Design review of a minibinder against an Actinomycetes DUF4440 domain-containing protein

The binder covered a largely hydrophobic surface of this DUF4440 domain-containing protein, where a short helix and the following loop lay beside several strands, with acidic residues around the rim. All structures and effects on binding were computational predictions, not measured in any experiment.

Target sequence: MSNQPDQDVVDVVETYVRGVTTADAPTVASAFSDDAHMWGYLGDEYVSVPISGFLEVVATGPDPAEWIEDYHHAIRDVEVSGDVARAVLDETGYAGANFTNYFTLVRASERWQIVSKTFMLTE

Starting binder, 84 residues: MDEERYRELLRRLLRRIRRRRLPPEFKRVVIDFIERLIEEGDPEDVLEAFPADPGYTPAELLVVQFWLVAIRAAARRAAEEEED

Co-folded model of the target and the binder:
Amino acid sequence: MSNQPDQDVVDVVETYVRGVTTADAPTVASAFSDDAHMWGYLGDEYVSVPISGFLEVVATGPDPAEWIEDYHHAIRDVEVSGDVARAVLDETGYAGANFTNYFTLVRASERWQIVSKTFMLTE
Amino acid sequence: MDEERYRELLRRLLRRIRRRRLPPEFKRVVIDFIERLIEEGDPEDVLEAFPADPGYTPAELLVVQFWLVAIRAAARRAAEEEED
Repeated sequence: MSNQPDQDVVDVVETYVRGVTTADAPTVASAFSDDAHMWGYLGDEYVSVPISGFLEVVATGPDPAEWIEDYHHAIRDVEVSGDVARAVLDETGYAGANFTNYFTLVRASERWQIVSKTFMLTE
Repeated sequence: MDEERYRELLRRLLRRIRRRRLPPEFKRVVIDFIERLIEEGDPEDVLEAFPADPGYTPAELLVVQFWLVAIRAAARRAAEEEED
């Protein structure tokens, strides 16, 4: 019981992972607030887009069948402070590449949702 | 890297993408990008020219940037398999 908010946050990040690994943009969207935003680096390329841009990557990117067998993820550094939280998602083998994703989350109306994703291509 | 092998990897990728059911506008952008990679050879030159005209949207640019990440990963994997 004392770890329920941590597990709720982990469950949201796992929903994100499920959406990405099945190329299901609606599932990914369900992990985010409507006004969420993404910042990061694809190597030297700086990225700053509303999360809807990432949903298009999920919908039109490389087919998960081509990389899923090599995909692994880990969730770490989950911290909850009342109705706000953070979590880190490490991914290896996402479309053949490795990423570290830093999430911040809020809880509103009994629902945790990601409001920011900041990422780095680490390979 | 062997340029001929890289182009063959890209041609196989194009054949697979053409058969996929994808949102048509984004599918067209991805195909255009990969065709330019085959013609020009240098991904950085293609990326620099790509946004200038006719001006793709930020989401379209992100999609092709992500595809390039995946293409580079596939090329590295193919090169590593040769060392056996």

The binder's fourth helix made most of the contacts, helped by its second helix and the preceding loop. Each mutant was made from, and compared with, the parent sequence, meaning the best design up to that point.

1. Binder Leu62 to Asn and Arg76 to Tyr replaced a leucine resting on target Val47, Gly53 and Val57 and an arginine paired with target Glu123. The mutant was much less likely to bind, by the model. It could not be placed reliably, perhaps because polar asparagine suited the valine patch poorly.

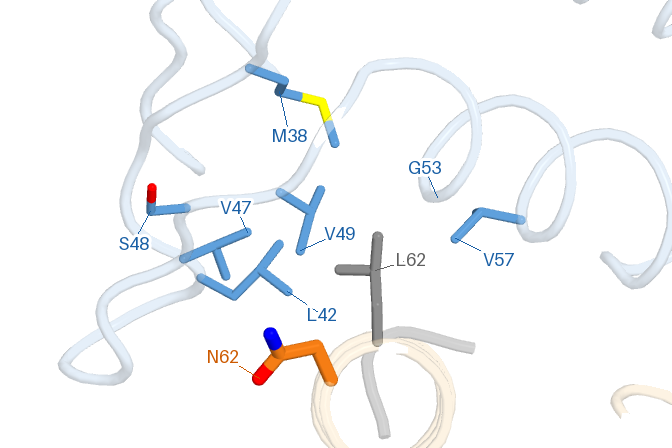
Leu62 to Asn near target Val47, Gly53 and Val57, with the old side chain gray, the new one orange and target residues blue. Each close-up shows one of several predicted models, with close polar atoms joined by dashes; the discussion ignores those that don't recur across predictions.

2. Trp67 to Leu and Ala70 to Val changed two residues touching target Pro62; the tryptophan also met Gly61 and hydrogen-bonded to the Thr60 backbone. A much weaker binder was expected. No dependable complex emerged, possibly because leucine could not donate that bond or valine crowded the loop.

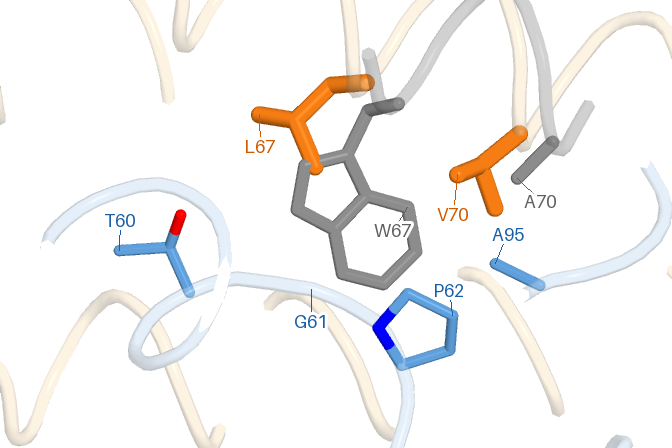
Trp67 to Leu and Ala70 to Val beside target Thr60, Gly61 and Pro62.

3. Leu47 to Ile altered a third-helix residue without a steady partner, and Arg77 to Thr one that grazed target Gly96. Binding became far less likely, by the model. The binder found no clear position, which such marginal contacts did not explain.

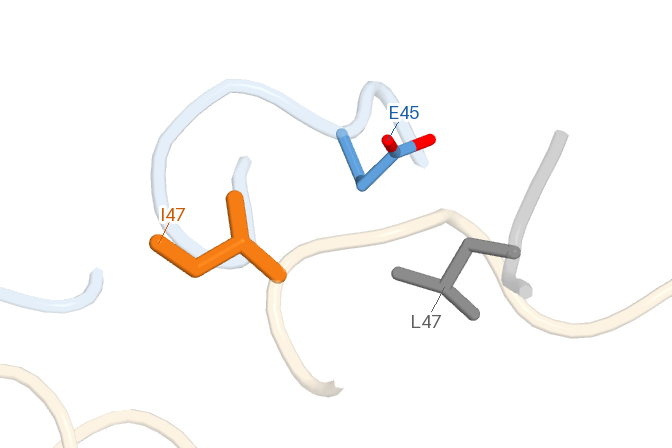
Leu47 to Ile, overlaid on the parent's pose, near target Glu45.

4. Trp67 to Thr, Ala73 to Tyr and Arg76 to Leu changed fourth-helix residues facing the target's Thr60–Pro62 stretch, Gly96 and Glu123, respectively. The modelled interaction got much weaker. Placement was uncertain; threonine may have been too short to reach the backbone, or tyrosine too large beside Gly96.

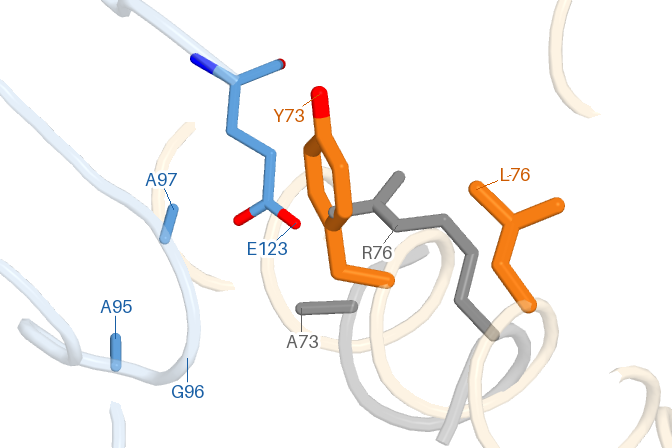
Ala73 to Tyr and Arg76 to Leu, overlaid on the parent's pose, near target Gly96 and Glu123.

5. Arg20 to Leu replaced a loop residue that hydrogen-bonded to the target's Gly61 backbone and lay against Asp63. With it came Val69 to Ala, against target Leu42 and Leu121, and Arg77 to Gln, near target Gly96. This mutant was expected to be a far weaker binder. No reliable arrangement was found, plausibly reflecting the loss of a hydrogen-bond donor and some hydrophobic bulk.

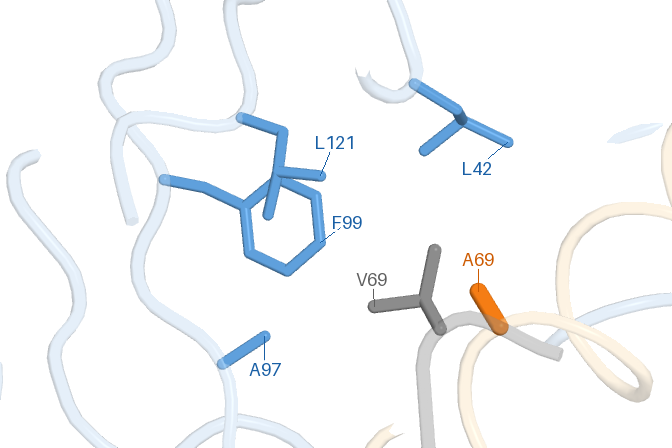
Val69 to Ala, overlaid on the parent's pose, near target Leu42 and Leu121.

6. Leu47 to Lys, at a site without steady contact, accompanied Val63 to Arg, where valine sat on target Glu56 and Val57. The modelled interaction weakened greatly. Arg63 kept only Glu56, and binder Arg20, Pro23 and Phe26 each lost contacts, suggesting that the long side chain disturbed the fit along the target helix.

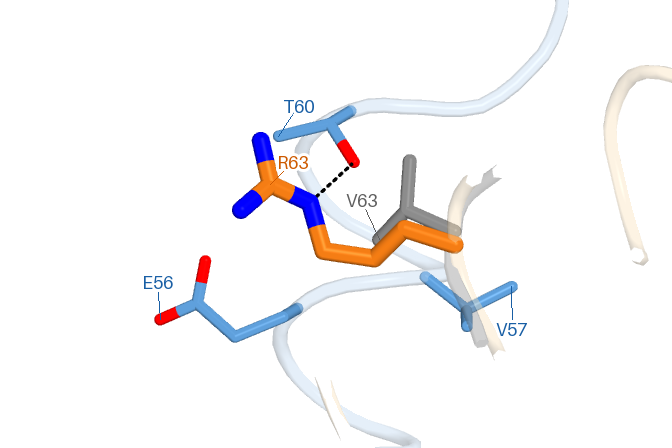
Val63 to Arg beside target Glu56, Val57 and Thr60.

7. Phe26 to His changed a second-helix ring lying on target Glu56 and Thr60, and Leu62 to Tyr the leucine on the valine patch. A weaker binder was expected. Yet His26 hydrogen-bonded to Glu56, and Tyr62 additionally reached target Met38, Leu42 and Val49. Losing the contacts of Arg20 with target Asp63 and Arg76 with target Glu123 hinted that the larger ring shifted the binder.

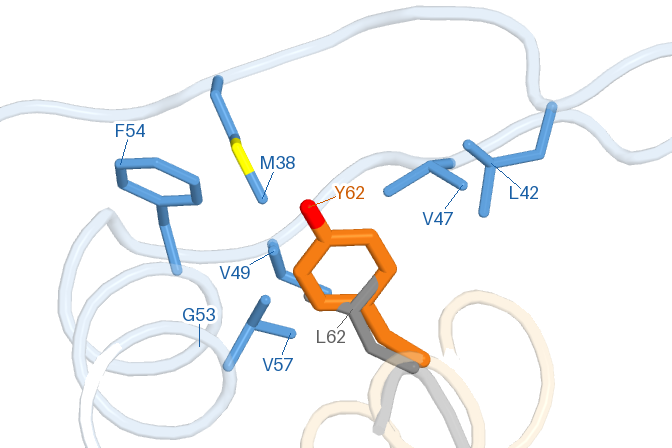
Leu62 to Tyr among target Met38, Leu42, Val47, Val49 and Val57.

8. Arg20 to Leu, Leu22 to Phe and Glu44 to Val replaced the arginine bonded to target Gly61, a leucine skimming target Ala59 and Thr60, and a glutamate without lasting contact. By the model, the mutant was far less likely to bind. Its position was unresolved, with the missing arginine again a possible cause.

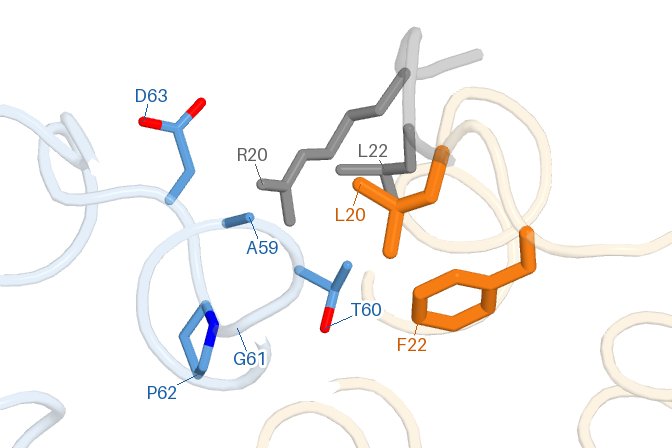
Arg20 to Leu and Leu22 to Phe, overlaid on the parent's pose, along target Ala59 through Asp63.

9. Pro51 to Lys, Phe66 to Tyr and Ala70 to Ser came together. The proline had no steady partner, the phenylalanine nestled among target Val57, Pro62, Tyr94, Ala95 and Phe99, and the alanine touched Pro62. The modelled interaction got stronger, and this mutant became the parent sequence. Lys51 formed a salt bridge with target Glu45, which binder Leu47 now touched, although binder Glu48 brought a like charge close. Tyr66 lay against target Leu42, Phe54, Val57, Tyr94 and Phe99, Ser70 stayed on Pro62, and Arg76 lost its salt bridge. The new charge pair or the reseated ring probably helped, but neither was tested alone.

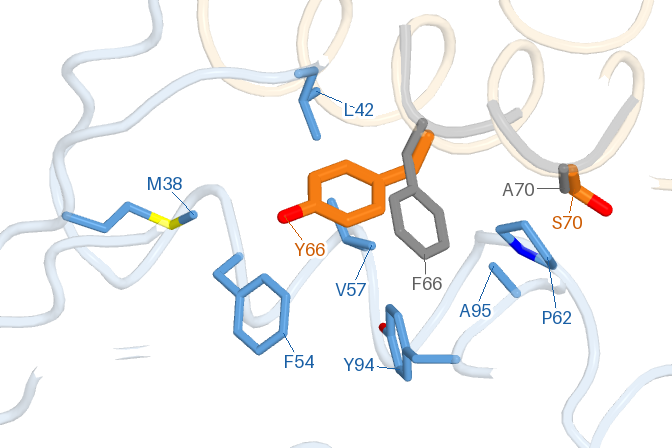
Phe66 to Tyr and Ala70 to Ser among target Leu42, Phe54, Val57, Pro62 and Tyr94.

10. Val30 to Tyr, Leu62 to Glu and Trp67 to Leu changed a faint contact with target Thr60, the leucine on the valine patch and the ring against the target loop. The result was expected to be a much weaker binder. Tyr30 hydrogen-bonded to Thr60, but Leu67 lost steady contact and Glu62 put a charge among the valines, both likely costs.

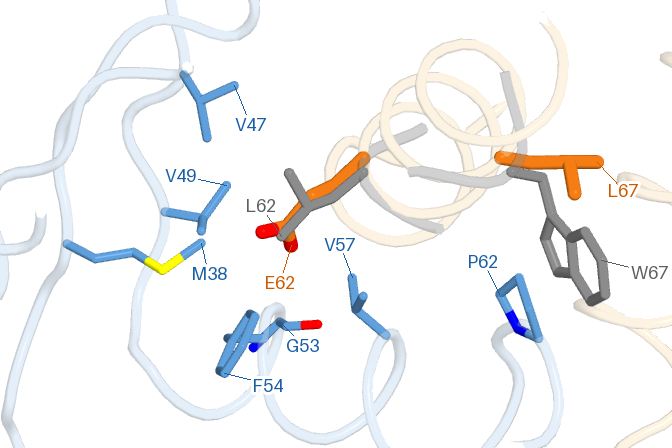
Leu62 to Glu and Trp67 to Leu near target Val47, Val49, Val57 and Pro62.

11. Pro23 to Phe and Leu47 to Asn replaced residues touching target Thr60 and Glu45, respectively. The modelled interaction weakened. Asn47 hydrogen-bonded to Glu45, while Phe23 left Thr60 and only brushed target Glu56. Proline's rigidity may have helped shape the binder loop.

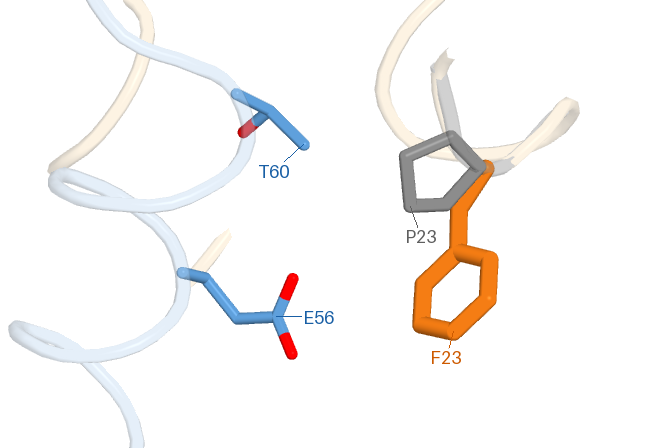
Pro23 to Phe near target Glu56 and Thr60.

12. Leu47 to Met altered the contact with target Glu45, while Ala73 to Pro and Arg76 to Thr altered a steady and a faint contact with target Gly96. The model made binding less likely. None of the new residues held a contact, though Ser70 reached target Ala95. Proline may have distorted the fourth helix.

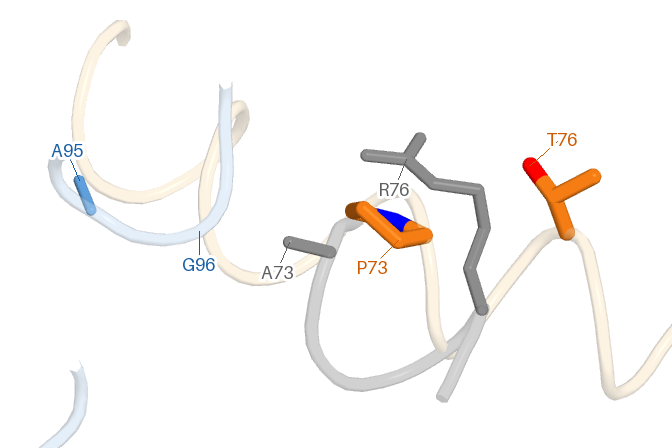
Ala73 to Pro and Arg76 to Thr near target Ala95 and Gly96.

13. Leu62 to Lys and Gln65 to Met replaced a leucine against target Met38, Val47, Gly53 and Val57 and a glutamine against target Leu42. A far weaker modelled interaction followed. Lys62 touched only target Val47 and Val49, Met65 made glancing contacts, and Tyr66 lost target Phe99. Charge again seemed ill suited to this patch.

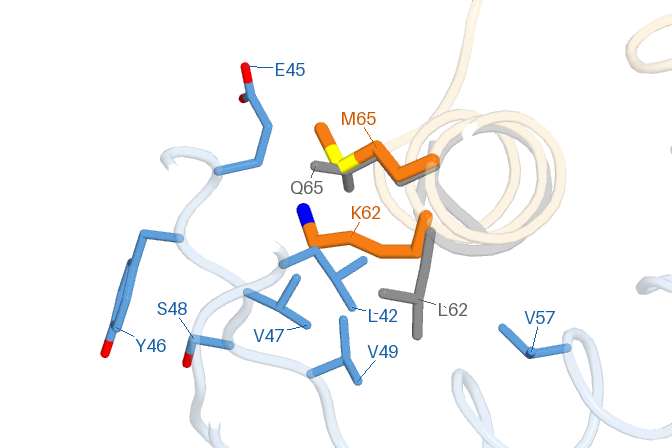
Leu62 to Lys and Gln65 to Met near target Leu42, Glu45, Val47 and Val49.

14. Phe26 to Lys and Tyr66 to Glu removed one ring from target Glu56 and Thr60 and another from the pocket around target Phe54, Tyr94 and Phe99. The mutant was expected to be a weaker binder. Lys26 gained a salt bridge with Glu56, but the new glutamate touched only target Val57. Vacating the hydrophobic pocket probably outweighed that gain.

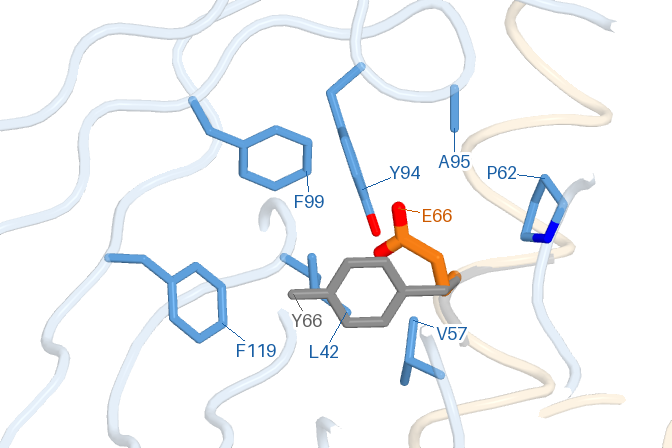
Tyr66 to Glu among target Leu42, Val57, Tyr94 and Phe99.

15. Arg20 to His, Leu62 to Lys and Ala73 to Gly changed contacts with the target's Gly61 and Asp63, valine patch and Gly96, respectively. By the model, binding was much less likely. No trustworthy placement resulted; lysine on the hydrophobic patch, histidine's shorter reach and glycine's flexibility could each have contributed.

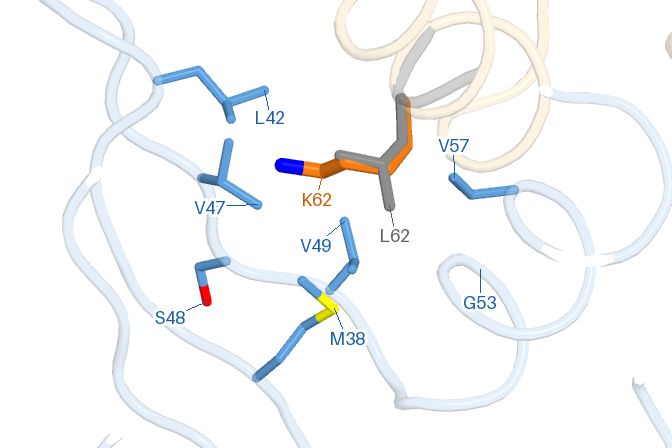
Leu62 to Lys, overlaid on the parent's pose, near target Met38, Val47 and Val57.

16. Phe26 to Val and Trp67 to His shrank the residue on target Glu56 and Thr60 and the one bonded to the Thr60 backbone. The modelled interaction strengthened, and both mutations were kept. Val26 still touched Thr60, while His67 preserved the backbone bond and the contacts with target Gly61 and Pro62. Binder Ala59 now met target Glu56, and Tyr66 reached Pro62, suggesting that the smaller pair allowed a closer fit.

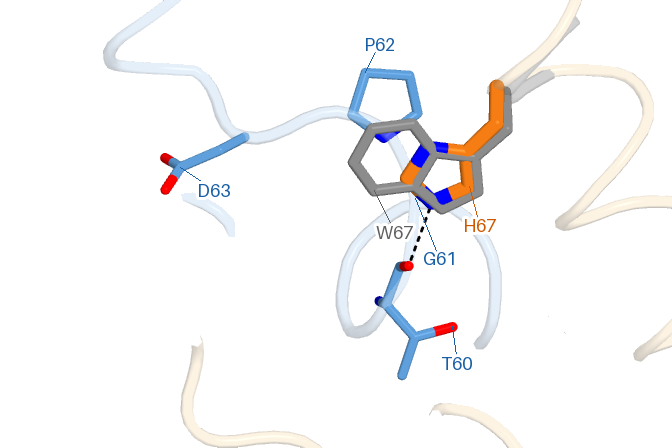
Trp67 to His beside target Thr60, Gly61 and Pro62.

Mutant 16 was the best overall and was expected to be a far stronger binder than the start. It carried Phe26 to Val, Pro51 to Lys, Phe66 to Tyr, Trp67 to His and Ala70 to Ser. Its confidently modelled interface also included a salt bridge from binder Arg16 to target Glu66.

Final sequence: MDEERYRELLRRLLRRIRRRRLPPEVKRVVIDFIERLIEEGDPEDVLEAFKADPGYTPAELLVVQYHLVSIRAAARRAAEEEED

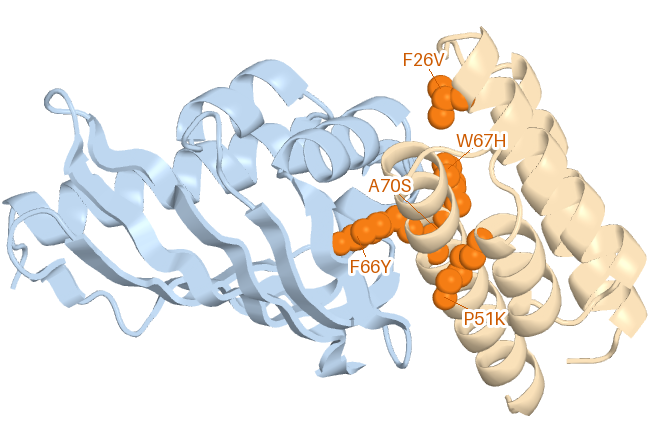
The whole final complex, with the target pale blue, the binder pale orange and side chains that differ from the start as orange spheres.

Because mutations always came in groups, the preferences at single positions remained inferences. The predictions favored a fourth helix with aliphatic Leu62 and Val63 around target Val57, an aromatic residue such as Tyr66 in the pocket, and a ring at position 67 able to donate a hydrogen bond to the target's Thr60 backbone. They also favored small Ser70 and Ala73 against the target loops, Arg20 beside target Gly61 and Asp63, compact Pro23 and Val26 near target Thr60, and Leu47 and Lys51 at target Glu45. They disfavored designs with charge at binder positions 62, 63 or 66, asparagine or tyrosine at 62, leucine or threonine at 67, or tyrosine, proline or glycine at 73. New polar contacts at the rim did not rescue designs that disturbed the hydrophobic center.